# Replacements in a minibinder against a Ferrimonas DUF2989 domain-containing protein

Target sequence: MRAIALVALLLPLSACDTRLTLQQVCESHPEMCQDVPLTGWCTKERSQVIWTRYEDQPNDRRTIYNELISLENYVGCMEKATMIENRIIAKERETARIESYIASQKALKKLQQSTASSPSPYLSFYHWTRLNDHQALARFLESERKGELSSVQLKQFAASYYSRINPEKAVAYLLDTLTTLPHPAIDTYLDLSNEYLTLNQPANAYLFAKMTAQFKPELVNAQRLRLLRASSNVDKATLDAKAEVLLDKLEQGTFTANDLKL

Starting minibinder, 75 residues: MSKKKKVEPKTITIRNRNTGEIVSQTFEADSPEDIDLEEDWDELSLFMHRHGIPFEDREFAFEELEEFLEEYRNL

Structure prediction before any mutation:
Amino acid sequence: MRAIALVALLLPLSACDTRLTLQQVCESHPEMCQDVPLTGWCTKERSQVIWTRYEDQPNDRRTIYNELISLENYVGCMEKATMIENRIIAKERETARIESYIASQKALKKLQQSTASSPSPYLSFYHWTRLNDHQALARFLESERKGELSSVQLKQFAASYYSRINPEKAVAYLLDTLTTLPHPAIDTYLDLSNEYLTLNQPANAYLFAKMTAQFKPELVNAQRLRLLRASSNVDKATLDAKAEVLLDKLEQGTFTANDLKL
Amino acid sequence: MSKKKKVEPKTITIRNRNTGEIVSQTFEADSPEDIDLEEDWDELSLFMHRHGIPFEDREFAFEELEEFLEEYRNL
């Protein structure tokens, strides 16, 4: 018997919807679920489509970007599911997978078409990177020129654009994100490590790889850490102590780019 | 063969980058054959919705749960 347990047992002070389930969302809002029906496949991708739709804010183009990504993931998963022929599959289940794939693909294409000319940098970046729309890239860069890339995610988009053509600018965007949120994302540390390696700054690459490993050691190969440290010509104890200081400053919200200077 | 490896509970811990809140959910089963992938995916997605975890942070939690489930699927 599988059991679901909450690690933190809080006193029940919640006044609303602490028990809202995905099934209840679909019963109340069938339009959010009908093109991604329950098939026994792609359950996590299905749940992400439905939650992005339920969480949608009418004037927040970021939530539409999230729906596009979740639909892509569901469509890709269902495409793979329709190709599995290794077992005897009931006809009803095979038909449901094919119908779900077709319905979700139509939903994805409709949303792509309706957002194709959006001035939002979330959607213009989507259309450039996912659909190779160079007019969308031009709109994204115009938003950058106007200073409209204000969110952490938009700065990460800009960093990914510059990563191969101007790594210094990519680093500048990523460092700026570290001062924008109260708690920087671990994926930002890994991105910075990779950019600093590209810039031939192995001490900084080591520092951010070490900080990544503090939270997600599986993302950072121990041999890579040794090579970065050796390439830096700085002893391990000095670099590890600096990484701890940087982590403390990041958690306290006092980090600045000058803290990376040795 | 009734050699059943006991499933050790897996706790998935998430820091909400926007609020700093640290939240955890534990997944457990009596034996590997009692693990229900669909239920675990739905419960993790619901947990992340309830705690307002930003969409871009949710994939790491799913990957961690998937790695846990794969450990027992190969036994």

The site centers on a helical stretch of the target that presents K44, Q48, W51, Y54 and E55, with loops around target L22 and H183 nearby. The binder meets it mainly with two helices. All structures and binding effects here are inferred by computation, not observed in experiments.

Each design is made from, and compared with, the working design, meaning the best so far. Residues belong to the binder unless marked as the target's.

## Helix 2 and its surroundings

Q: F62, in helix 2, rests against target K44 and Q48. What does the replacement F62Y do?

A: Predicted affinity decreases sharply, so the start remains the working design. The variant cannot be placed reliably on the target, leaving no contacts to explain the cost of an added hydroxyl.

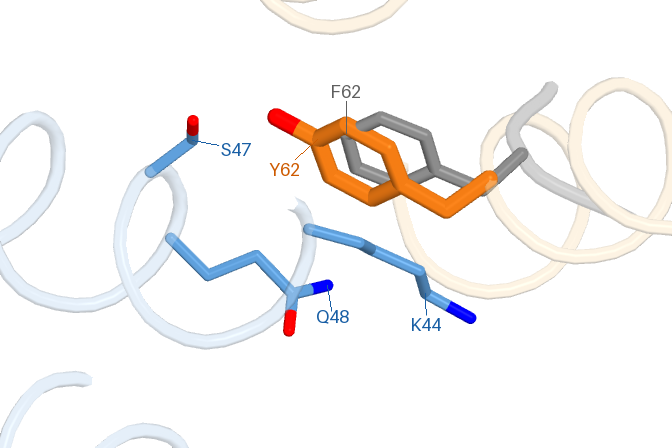
F62Y beside target K44, S47 and Q48, with the old side chain in gray, the new in orange and target residues in blue. Dashes in these pictures mark polar contacts in a single prediction; only those that persist from model to model count as bonds in the text.

Q: The next design combines F62Y with N18E and L46S. Loop residue N18 grazes target L181, and L46 in helix 1 lies against target W51. How does it fare?

A: It ranks better, and all three replacements enter the working design. The binder shifts: E18 forms a salt bridge with target R62, S46 and D42 hydrogen-bond to the backbone of target L22, and Y62 meets target K44 and Q48. The new placement may accommodate tyrosine, but no single replacement can take the credit.

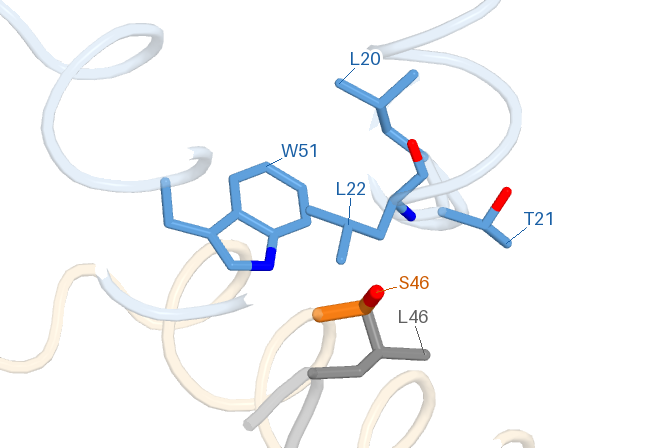
L46S near target L20, T21, L22 and W51.

Q: E63, in helix 2, only brushes target K216. What follows from E63N?

A: Predicted affinity increases, and N63 is kept. It makes only glancing contact with target K44, so the contacts do not explain the gain.

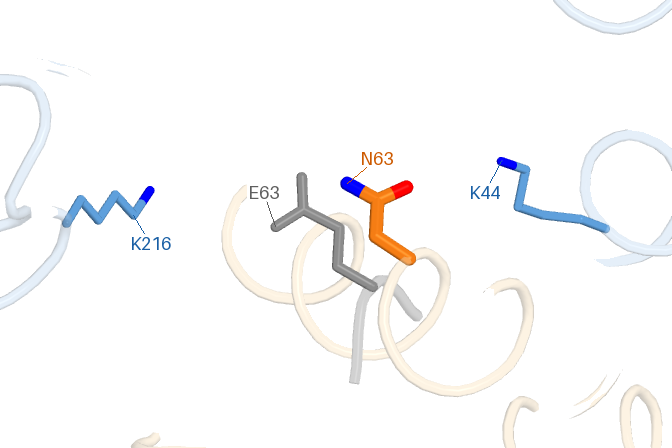
E63N with target K44 and K216.

Q: Y62 lies along target K44 and Q48. How does Y62I compare?

A: Predicted affinity is lower, so tyrosine stays. Isoleucine retains target Q48 but loses target K44, probably because a short, branched side chain lacks the ring's reach.

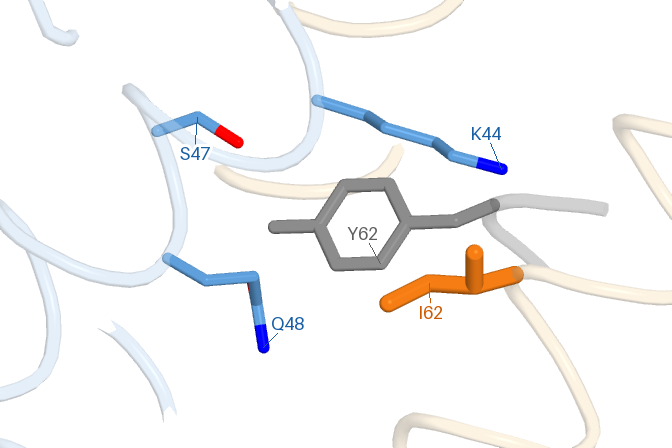
Y62I beside target K44, S47 and Q48.

## The face around target W51 and K44

Q: S45, in helix 1, hydrogen-bonds to target W51. What is the effect of S45F?

A: The replacement is expected to reduce affinity and is dropped. Phenylalanine contacts target K44, S47, Q48 and W51, while D42 gains target T21. Despite the added contact, the ring may be too bulky for this closely fitted spot.

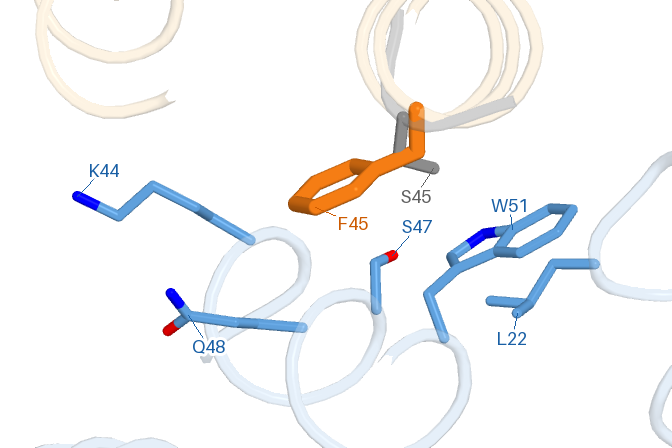
S45F among target K44, S47, Q48 and W51.

Q: In helix 1, W41 leans on target T43 and K44, and D42 touches target L22 and bonds to its backbone. H49 sits against target W51, Y54 and E55, hydrogen-bonding to the last. What happens with W41N, D42I and H49R together?

A: This design ranks far worse, has no dependable bound arrangement, and is set aside. Losing a large ring, a hydrogen-bond acceptor or the histidine's fit could each matter, but their effects cannot be separated.

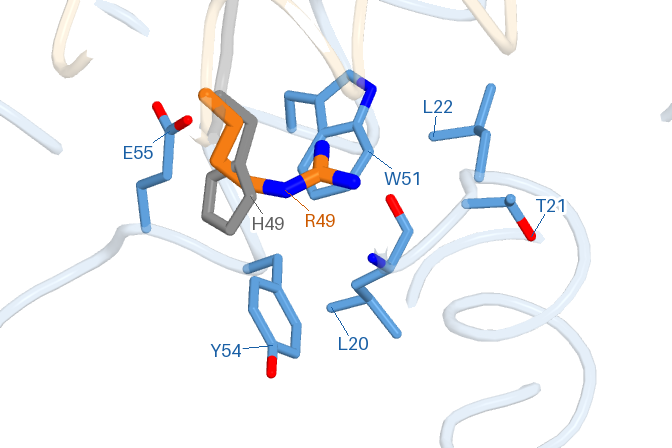
H49R overlaid on the working design's pose, near target W51, Y54 and E55.

Q: S45G removes the hydroxyl that bonds to target W51. How does this design rank?

A: About the same: the replacement is predicted to be harmless, though the working design keeps serine. Glycine only skims target S47 and W51, suggesting that small size matters more here than the hydrogen bond.

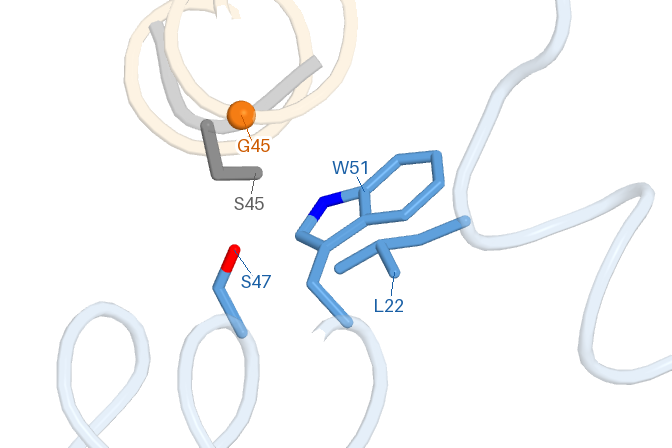
S45G with target L22, S47 and W51.

Q: Y62W changes the ring that meets target K44 and Q48. What is expected?

A: Predicted affinity decreases, and Y62 is retained. Tryptophan reaches the same partners, but E38 loses target L38, and D42 loses both its packing and its hydrogen bond with target L22. The larger ring may nudge helix 1 out of position.

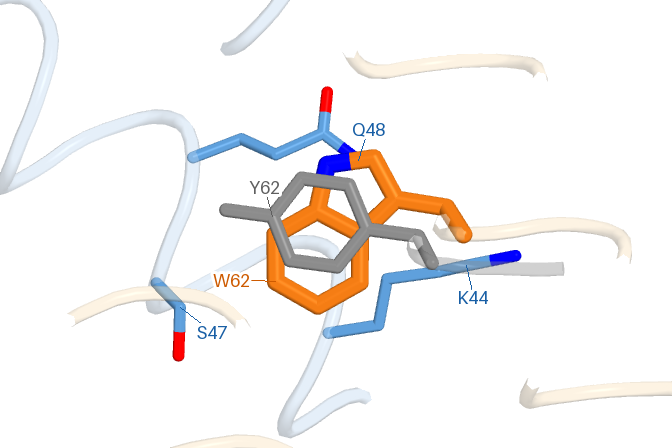
Y62W next to target K44, S47 and Q48.

## Loop contacts and the neighboring helices

Q: Loop residue E18 has a salt bridge with target R62. What does E18V do?

A: It is expected to enhance affinity, and V18 joins the working design. Valine gives up the bridge and just grazes target P182. Elsewhere, R17 gains contact with target H183, D42 with target T21, and F55 with target S70. Releasing the charge pair may let the binder settle more closely.

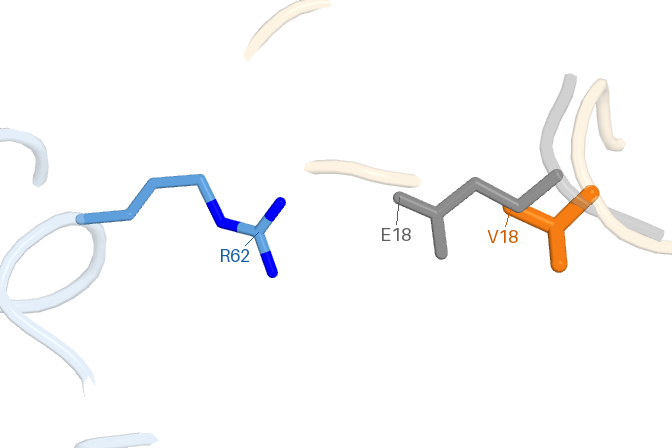
E18V with target R62.

Q: S46 bonds to the backbone of target L22, while helix 2 residues R58 and E66 form salt bridges with target E55 and K44, respectively. How does a design with S46D, R58W and E66R fare?

A: Predicted affinity is much lower, and none is kept. No trustworthy placement emerges. Plausibly, both bridges are lost and R66 repels target K44, while aspartate adds a charge that is costly to bury.

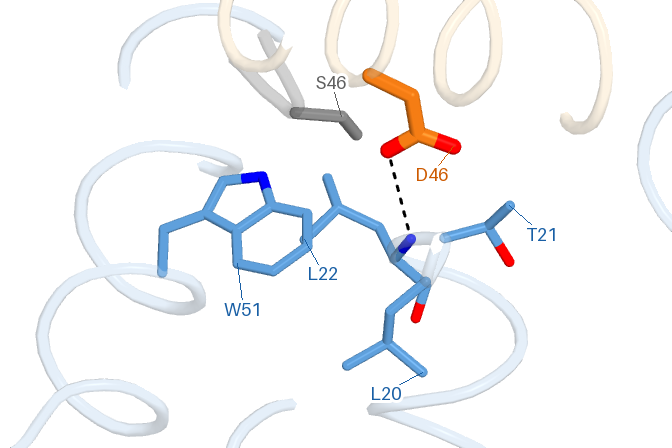
S46D near target L20, T21, L22 and W51.

## The helical surface around target W51, E55 and I69

Q: H49 contacts target W51, Y54 and E55; F55 in helix 2 covers target T52, N66, I69 and S70; and E66 pairs with target K44. What comes of H49D, F55L and E66D?

A: The combination is predicted to be very harmful and is discarded. With no reliable complex to inspect, one possibility is that D49 repels target E55. The smaller L55 and D66 might also fall short of their partners.

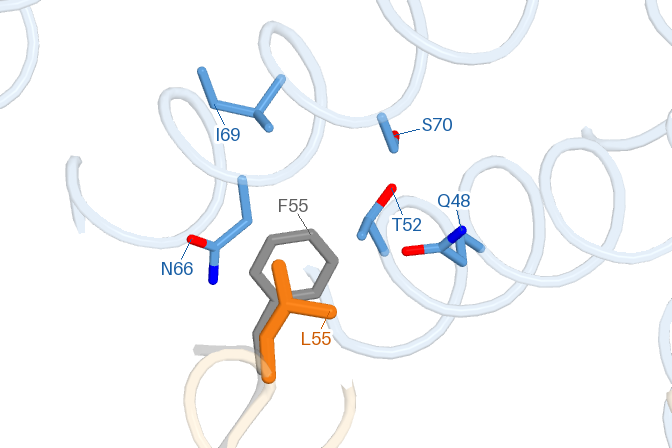
F55L superimposed on the working design's pose, with target T52, N66, I69 and S70.

Q: S45 still hydrogen-bonds to target W51. What about S45Y?

A: Predicted affinity decreases greatly, so serine stays. The binder's position becomes uncertain. Taken with phenylalanine and glycine, this suggests that position 45 has little room for a ring.

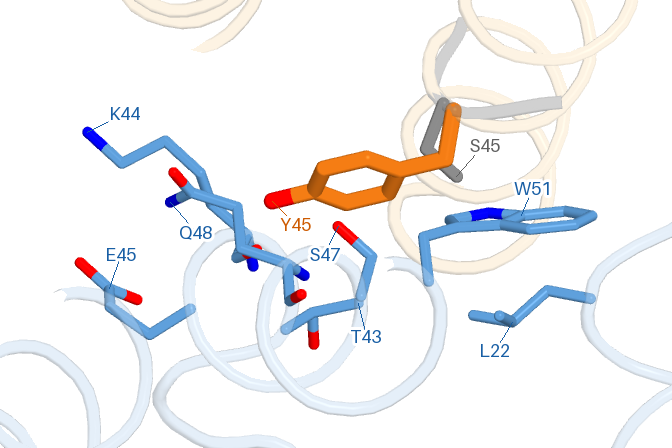
S45Y laid over the working design's pose, among target K44, S47, Q48 and W51.

Q: R58 pairs its positive charge with target E55. How does R58N alone compare?

A: It ranks far worse, without a convincing docked structure, and R58 remains. Short, neutral asparagine cannot make the salt bridge, so arginine's charge, reach or both probably matter.

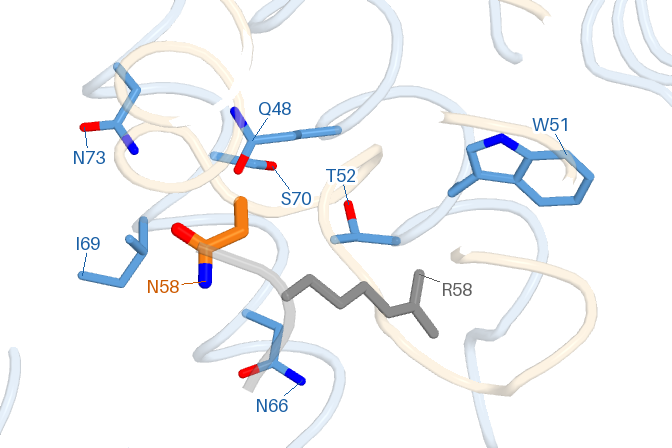
R58N overlaid on the working design's pose, near target Q48, W51 and T52.

Q: Loop residue R17 lies along target H183, P184 and A185, S46 bonds to target L22, and Y62 meets target K44 and Q48. What do R17K, S46A and Y62D do together?

A: They are expected to reduce affinity severely and are not carried forward. The binding geometry is unresolved. Removing the hydroxyl at 46 and the ring at 62 may both contribute, and an effect of lysine cannot be excluded.

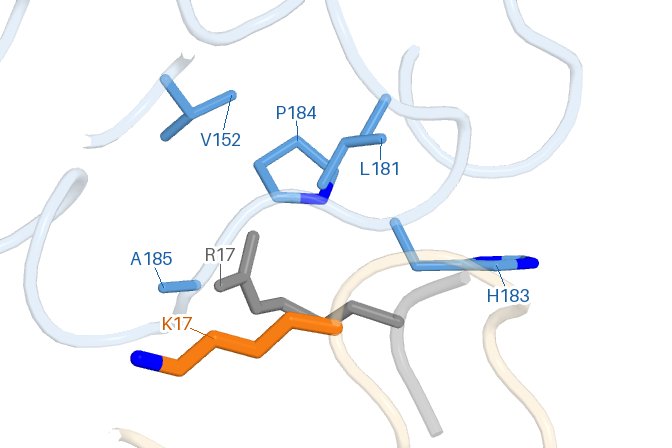
R17K placed on the working design's pose, beside target H183, P184 and A185.

Q: H49 nestles against target W51 and Y54 and hydrogen-bonds to target E55. What is the result of H49K?

A: Predicted affinity is far lower, no clear pose is found, and histidine stays. Lysine could in principle pair with the glutamate, so the result suggests that a positive charge cannot substitute for a compact, hydrogen-bonding ring.

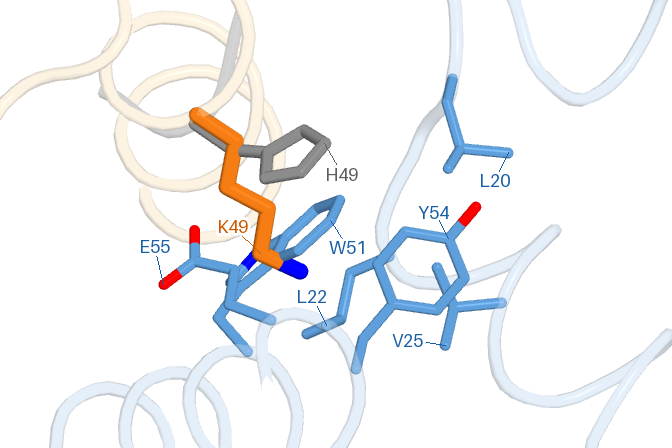
H49K superimposed on the working design's pose, with target W51, Y54 and E55.

Q: R17 touches the target's H183 loop, H49 its W51, Y54 and E55, and F55 the patch around its I69. How does a design with R17K, H49F and F55Q rank?

A: Far worse, leaving the working design unchanged. There is no credible complex to show why. Phenylalanine at 49 cannot make histidine's hydrogen bond, and glutamine at 55 offers less nonpolar surface, but no replacement is isolated here.

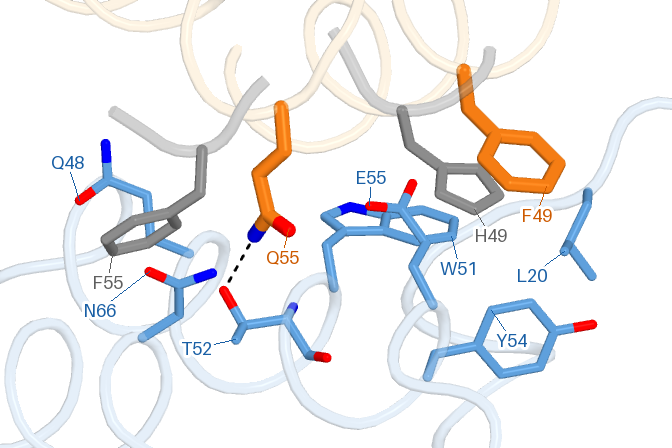
H49F and F55Q with target W51, T52, Y54, E55 and N66.

## The whole interface

The best design overall carries N18V (by way of E18), L46S, F62Y and E63N. Its predicted affinity is far higher than the start's, and its interface is modelled with confidence.

Final sequence: MSKKKKVEPKTITIRNRVTGEIVSQTFEADSPEDIDLEEDWDELSSFMHRHGIPFEDREFAYNELEEFLEEYRNL

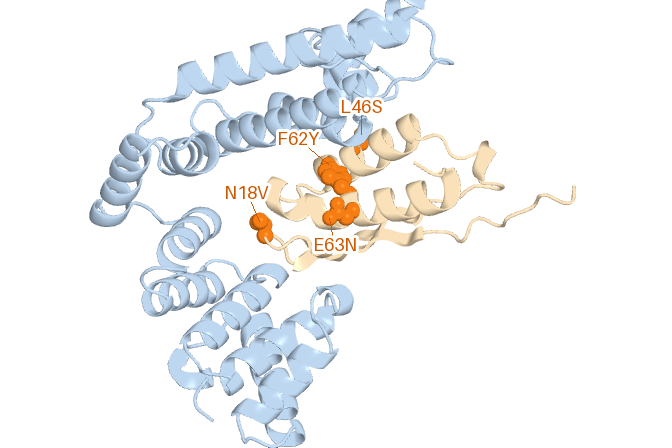
The final complex, with the target in pale blue, the binder in pale orange and side chains that differ from the start as orange spheres.

The predictions favor histidine at 49 against target W51, Y54 and E55, and arginine at 58 paired with target E55. At 62 they prefer tyrosine to isoleucine or tryptophan, although tyrosine is predicted to be very harmful when introduced alone into the start. Position 45 suits a small residue, serine or glycine. At the edges, valine at 18 and asparagine at 63 outrank glutamate.

Evidence is weaker for positions changed only in groups. There, the modelled contacts favor rings at 41 and 55, aspartate at 42 and serine at 46 for the backbone of target L22, arginine at 17 along the target's H183 loop, and glutamate at 66 facing target K44.

The predictions argue against bulky rings at 45, lysine at 49 and asparagine at 58, and against assuming that extra contact or another salt bridge means a better fit.